User: What is the target, and where does the binder sit?

Reply: It is holo-[acyl-carrier-protein] synthase from Bacillota. A 68-residue minibinder lies against a mostly helical site with hydrophobic side chains and positive charges nearby. Every structure and outcome here is computed, and none is measured.

User: The target sequence is: MRIACGADIVENKRISDAVSRSDRFLEKNFTPGEIKYCRSKKTLMNQSLAARFAAKEAVSKALGTGFCATVQPIHIEVINDEKGKPHILLNEQLKARFPDIMDISVSLSHCKEYSVAYAVITFKEEQDGSHILSYG

The starting binder, our first reference, is: VPEEFDFANASDLDLILLVDAFDSPDEAADFFARHQGPPDLGYTRERVKAMNDGELFDALRELRRAAQ

Predicted starting complex, target first:
């Protein structure tokens, strides 16, 4: 079992400003389900969006890619279970790209000004000699 | 679209916001013409106008890397 992690912090105002300037930002970076969930938070909508953005970035770092052409915020969905616990769904392309993922765990926290996310990904060990990375 | 951009200190969020700020392929091409180089990374007007958002993001990442 191999473990990778990522963390990110986002200023809530950066997200609220982006949302107020353009509907494109919201729709390009968040799924319809995420938008619906965050709107349900009413006055805390922008804080909830910022926490999600931080989570998406933290996951991208834990994947080892960061954001890039094929790993964008829209491709990493944050969903909440009935108890409000966040979970990560990768789109089909990312799931196919990382078939050795065993689990993705995230934790989100925020205050009035900032949102922070921490992501941990566990992977199956490389056993078949198929390597993406060079040995260091 | 800002006329000046601090690539050396730009976060990924800054780059995502920049891609979102392009209102047309021509505006993106104009931006790259102003900020590409040295070194010349080959982001011609025709090439930039054909890019989707993800490709624009990667190109801006390369401009950032060159500035650092």
């Amino acid at each position: 079992m191999r473990i990778a992690c990522g963390a990110d912090i986002v200023e809530n105002k950066r997200i609220s400003d982006a949302v107020s300037r353009s509907d494109r930002f919201l729709e390009k970076n968040f799924t319809p389900g995420e938008i619906k969930y965050c709107r349900s938070k009413k006055t805390l909508m922008n804080q909830s969006l910022a926490a999600r953005f931080a989570a998406k970035e933290a996951v991208s770092k834990a994947l080892g890619t960061g954001f890039c052409a094929t790993v964008q915020p829209i491709h990493i969905e944050v969903i909440n279970d009935e108890k409000g616990k966040p979970h990560i769904l990768l789109n089909e392309q990312l799931k196919a790209r990382f078939p050795d993922i065993m689990d993705i765990s995230v934790s989100l926290s925020h205050c009035k000004e900032y949102s922070v996310a921490y992501a941990v990904i566990t992977f199956k060990e490389e056993q078949d000699g198929s390597h993406i990375l060079s040995y260091g | 679209v800002p006329e000046e951009f601090d690539f050396a200190n730009a976060s990924d969020l800054d780059l995502i916001l920049l891609v979102d700020a392009f209102d047309s392929p021509d505006e993106a091409a104009d931006f790259f013409a102003r900020h590409q180089g040295p070194p010349d990374l080959g982001y011609t007007r025709e090439r930039v106008k054909a890019m989707n958002d993800g490709e624009l993001f990667d190109a801006l990442r390369e401009l950032r890397r060159a500035a650092q």

Binder I16 rests against target F53, F67 and P73, while binder D58 touches C68 and hydrogen-bonds to the A69 backbone. Which way does affinity move with I16D plus D58G?

Reply: Sharply downward, by prediction, with no reliable pose. Aspartate probably suits that hydrophobic patch poorly, and glycine has no side chain to offer A69.

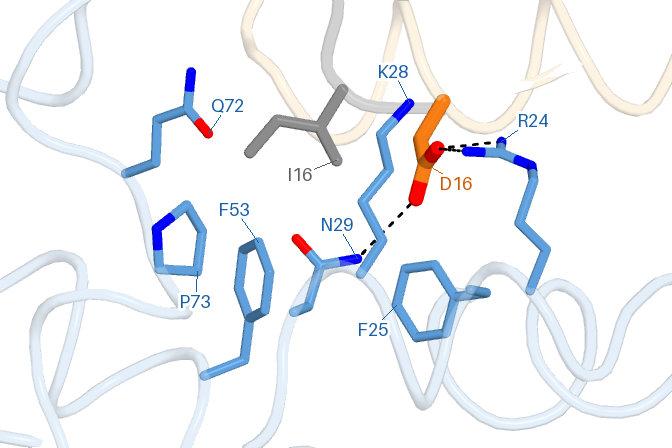
I16D near target F53 and P73, with the old side chain gray, the new one orange and target residues blue. The close-ups each come from a single predicted structure, whose polar contacts are dashed; only those that persist from model to model count as bonds in the text.

User: Binder L13 contacts target R14, I15, F25 and F53, D20 forms salt bridges with R24 and K28, and F22 grazes R24. Rate L13V, D20W and F22Y together.

Reply: Very harmful, most likely; the modelled placement becomes uncertain. Valine may be too short and tryptophan too bulky.

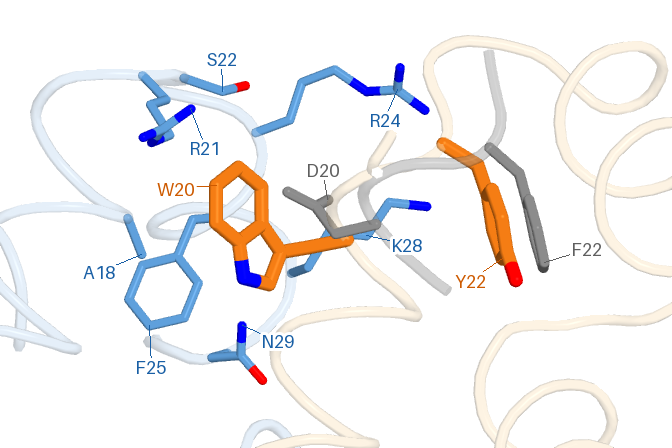
D20W and F22Y near target R24, F25 and K28.

User: How do D20S, E55M and D58E affect recognition? Binder D20 pairs with target R24 and K28, E55 brushes A69, and D58 holds C68 and A69.

Reply: Predicted recognition improves, and this mutant becomes the reference. Binder S20 fits against target F25 and hydrogen-bonds to N29, E58 keeps the A69 bond, and M55 finds no steady partner. A small polar residue may suit position 20, though no edit is isolated.

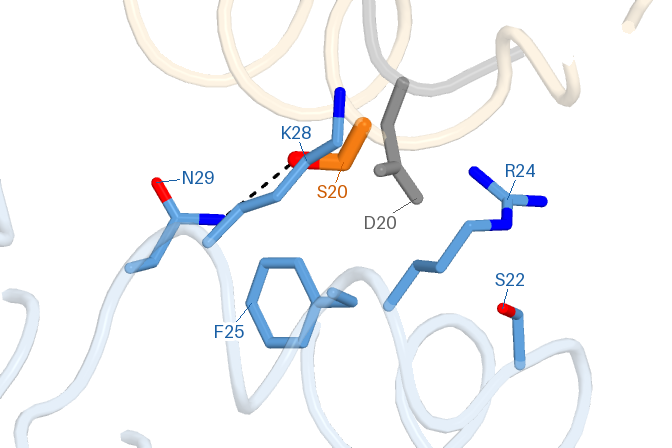
D20S near target F25 and N29.

User: Binder L17 leans on target F25, and F57 on F67, C68 and Q72. Is the L17F, F57L mutant a weaker or stronger partner?

Reply: Weaker, the prediction suggests. Binder F17 adds target R14 and I15, but L57 retains only F67, and binder L13 and I16 lose some packing. The new ring may displace its neighbours, while leucine covers less of the target loop.

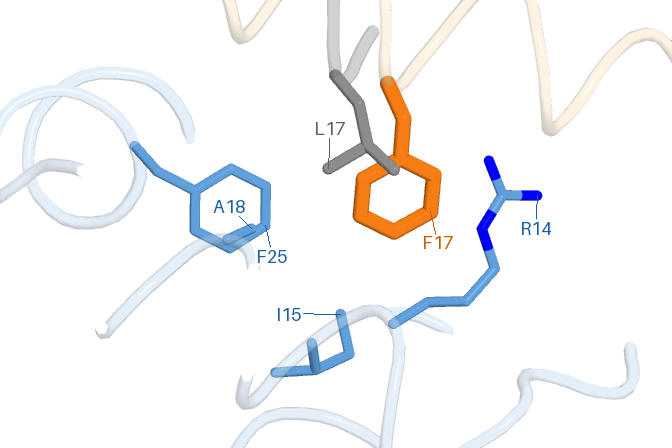
L17F near target R14, I15 and F25.

User: Binder I16 meets target F53 and P73, and E58 bonds to A69. Are I16R and E58D harmful or helpful to the complex?

Reply: Very harmful in the model, which finds no dependable pose. Aspartate already bonds to A69 in the starting design, so the charge at 16 is the likelier cause.

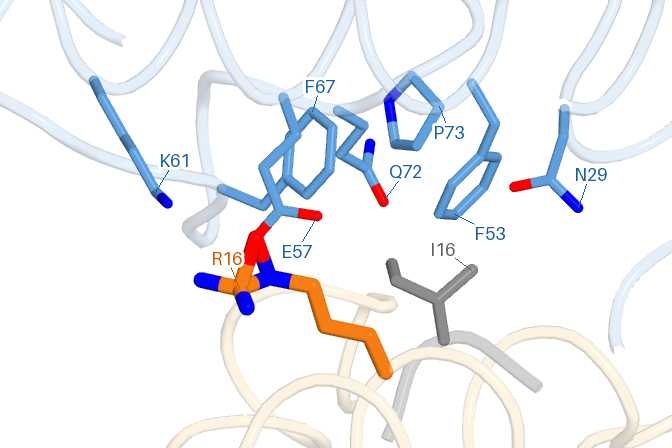
I16R near target F53, F67 and P73.

User: Binder D12 sits near the like-charged target E57, and G54 skims A69 and Q72. Where does affinity go with D12A and G54L?

Reply: Predicted affinity goes downward. Binder A12 reaches target F67 and L54 reaches Q72, but S20 loses F25 and N29, and D23 loses its R24 salt bridge. Bulk at 54 may shift the binder.

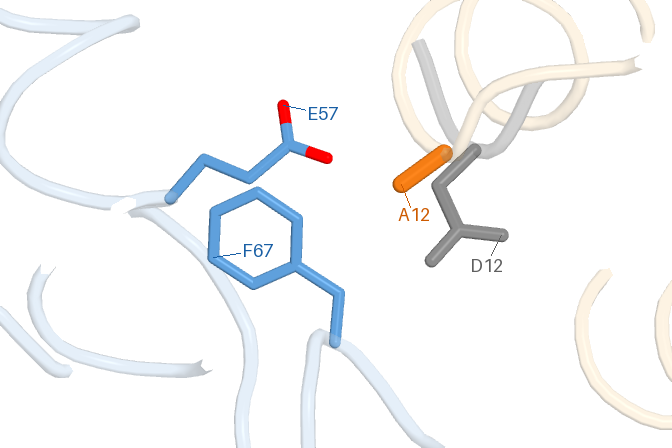
D12A near target E57 and F67.

User: Binder L13 nestles against target R14 and F53, while R61 just reaches F67 and C68. Rate L13Y with R61E.

Reply: Strongly harmful, by prediction. Binder Y13 hydrogen-bonds to the target's R14 and I15 backbone, yet E61 hardly engages and E58 loses its A69 bond. Accommodating the ring may disturb the interface elsewhere.

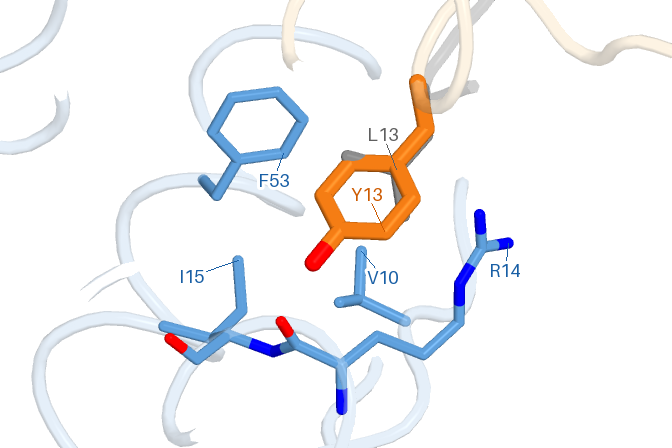
L13Y near target R14, I15 and F53.

User: Binder S20 contacts target F25 and N29, and R61 lightly touches F67 and C68. What do S20F and R61M do to recognition?

Reply: Predicted recognition suffers badly. Binder F20 spreads over target R24, F25, K28 and N29, and M61 meets C68. Binder D23 loses its salt bridge and D53 switches from K28 to R24, suggesting crowding.

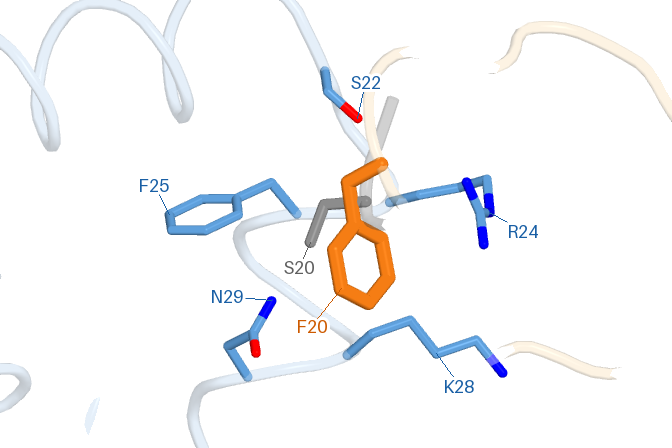
S20F near target R24, F25, K28 and N29.

User: Binder D12 lies near target E57, and A21 scarcely reaches R24. Do D12S and A21L make a weaker or stronger partner?

Reply: Stronger, it appears from the model, making this the reference. Binder L21 lies against target R21 and S22, S11 bonds to R14, and L13 regains I15 and F25, although S20 loses N29. Added packing and less repulsion from E57 could both contribute.

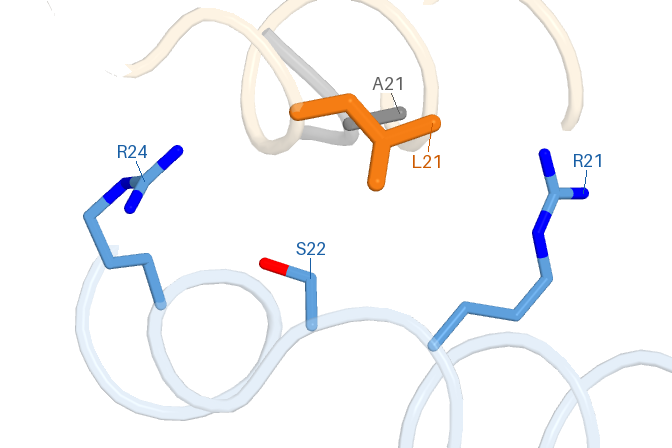
A21L near target R21, S22 and R24.

User: Binder L13 contacts target R14, I15, F25 and F53, L21 contacts R21 and S22, and the F22 backbone bonds to R24. Are L13N, L21Y and F22L harmful or helpful?

Reply: Very harmful, as computed. Binder N13 bonds to target D8 and E57, Y21 meets A18 and R21, and the L22 backbone bonds to K28. Position 13 keeps only F53 of its old partners, and polar bonds probably cannot replace that packing.

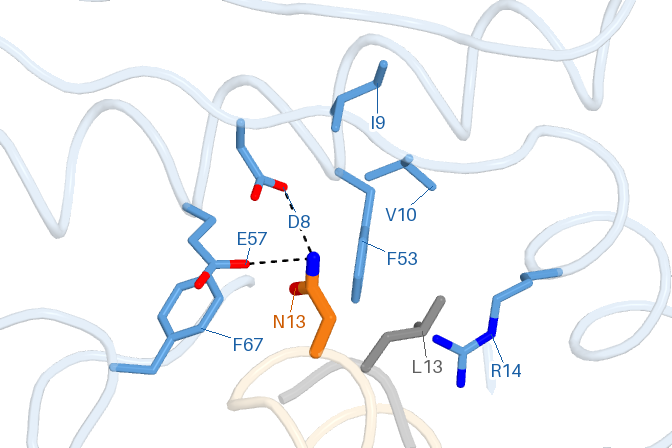
L13N near target D8, F53 and E57.

User: Binder D53 pairs with target K28, G54 skims A69 and Q72, and E58 bonds to A69. Which way do D53Q, G54V and E58H move affinity?

Reply: Steeply downward in the prediction, without a trustworthy pose. Losing both acids or filling the space at 54 could be responsible.

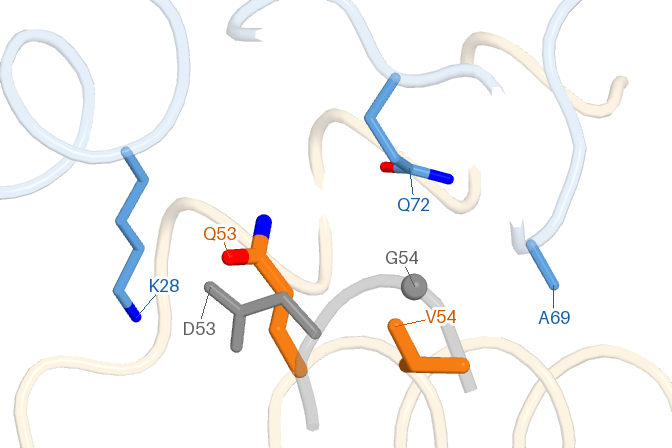
G54V and D53Q near target K28, A69 and Q72.

User: Binder D23 forms a salt bridge with target R24, and E58 bonds to A69. Rate D23G plus E58D.

Reply: Beneficial, most likely, and this becomes the reference. Binder G23 gives up the bridge, while D58 keeps the predicted A69 bond and, along with R61, touches target C68. The shorter acid may fit that loop more snugly, or glycine may relax the binder's own loop.

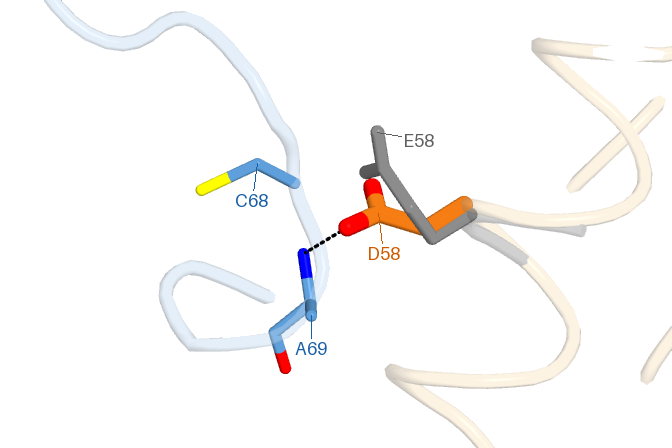
E58D near target C68 and A69.

User: Binder L17 rests on target A18 and R21, F22 grazes R24, and F57 covers F67, C68 and Q72. How does recognition respond to L17M, F22W and F57K?

Reply: It suffers greatly in the model, and no convincing pose emerges. Replacing the ring at 57 with a charge is one plausible cause.

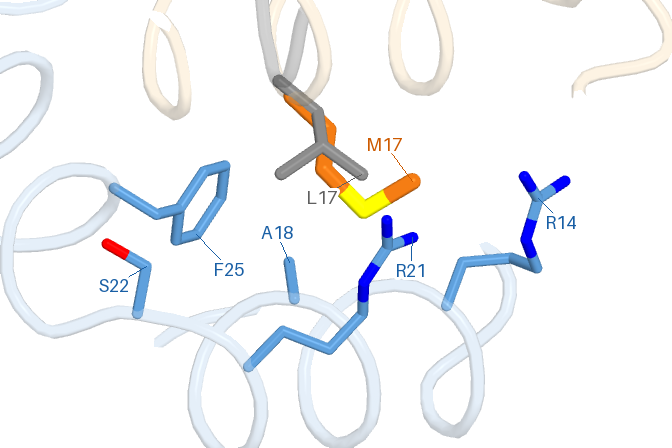
L17M near target A18, R21 and F25.

User: From those same contacts at binder L17 and F22, is the L17W, F22A mutant weaker or stronger?

Reply: Weaker, by prediction. Binder W17 adds target F25, A22 remains peripheral, and R61 loses C68. These contacts explain little; losing F22 might affect the binder's own fold.

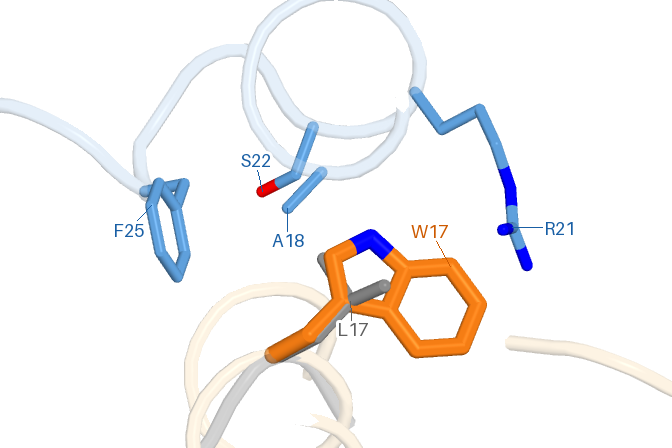
L17W near target A18, R21 and F25.

User: Binder S11 and D14 both bond to target R14, beside L13 and its hydrophobic patch. Are S11R, L13I and D14N harmful or helpful?

Reply: Very harmful, the model suggests, leaving the pose unresolved. Adding a positive charge and removing an acid probably disfavors target R14, and isoleucine's branching may fit poorly.

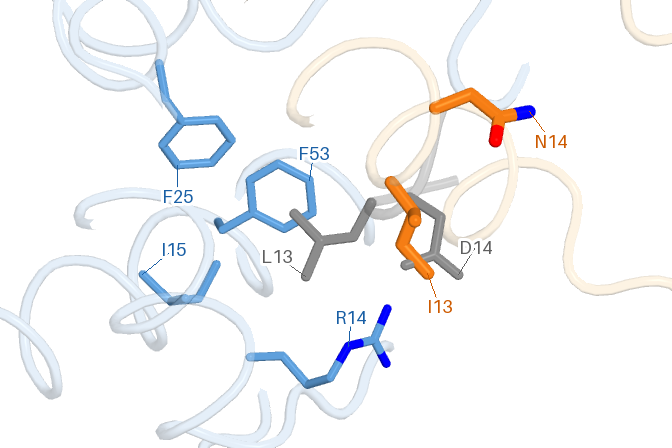
L13I and D14N laid onto the earlier design's pose, near target R14, I15, F25 and F53.

User: Binder S20 bonds to target S22 and R24 and touches F25, while L21 contacts S22 and R24. Where do S20T and L21I take affinity?

Reply: Far downward, as predicted. Binder T20 keeps target R24 and F25 but loses S22, I21 hardly engages, and S11 loses R14. Branching near the backbone may be awkward here.

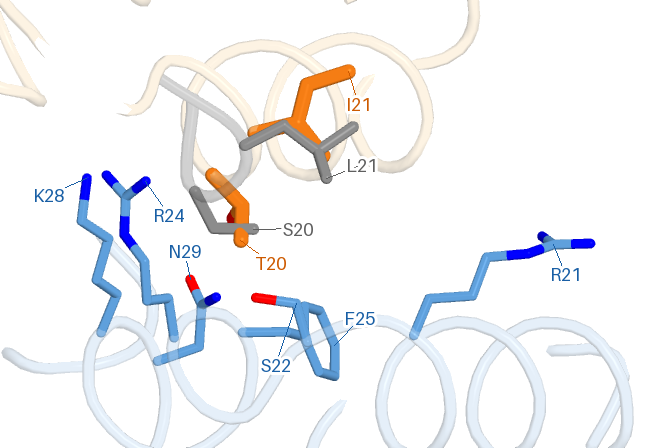
S20T and L21I near target S22, R24 and F25.

User: Binder S20 has those same partners, and D53 pairs with target K28. Rate S20L with D53Y.

Reply: Very harmful, most likely. In the model, binder L20 touches target R24, F25 and K28 but loses S22, Y53 touches K28 without a salt bridge, and L21 loses its contacts. Crowding and lost charge pairing may both matter.

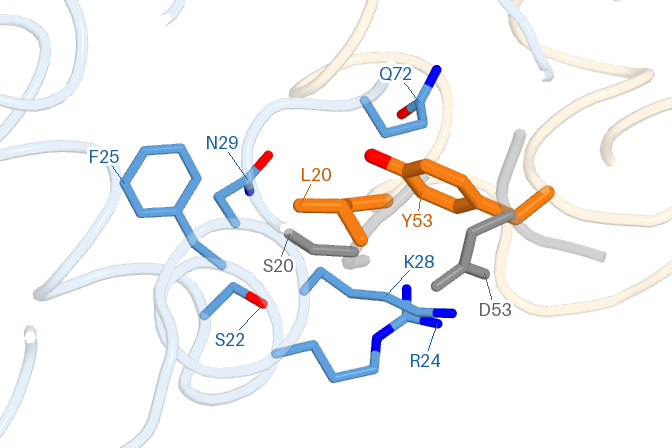
S20L and D53Y near target R24, F25 and K28.

User: Which design comes out best?

Reply: The reference carrying D12S, D20S, A21L, D23G and E55M, with position 58 back to aspartate. It is predicted to bind far better than the start, with a confident interface.

Its sequence is: VPEEFDFANASSLDLILLVSLFGSPDEAADFFARHQGPPDLGYTRERVKAMNDGMLFDALRELRRAAQ

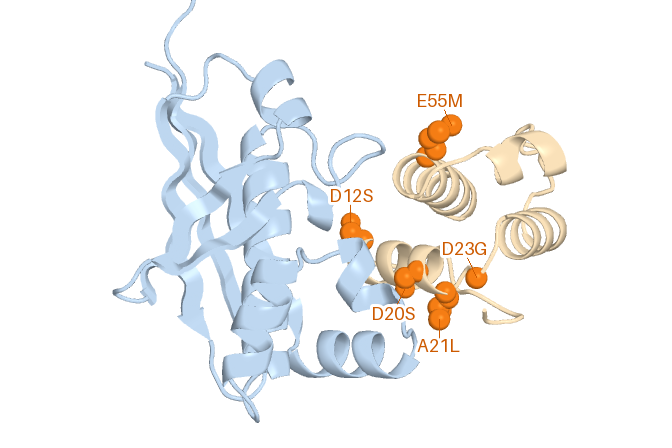
The final complex, with the target pale blue, the binder pale orange and side chains that differ from the start as orange spheres.

User: What does this target want from a binder?

Reply: Edits come in groups, so individual preferences are inferences. On the binder's first helix, the predictions favor aliphatic side chains: L13 and I16 around target F53, L17 against A18 and R21, and L21 against S22. They also favor a small serine at 20, and binder S11 and D14 facing target R14.

On the fourth helix, they favor D53 opposite target K28, glycine at 54, aromatic F57 over F67, C68 and Q72, and an acid at 58 for the A69 backbone. They disfavor charge at 16 or 57, replacing L13, rings at 17 and bulk at 20, even when a larger side chain touches more of the target.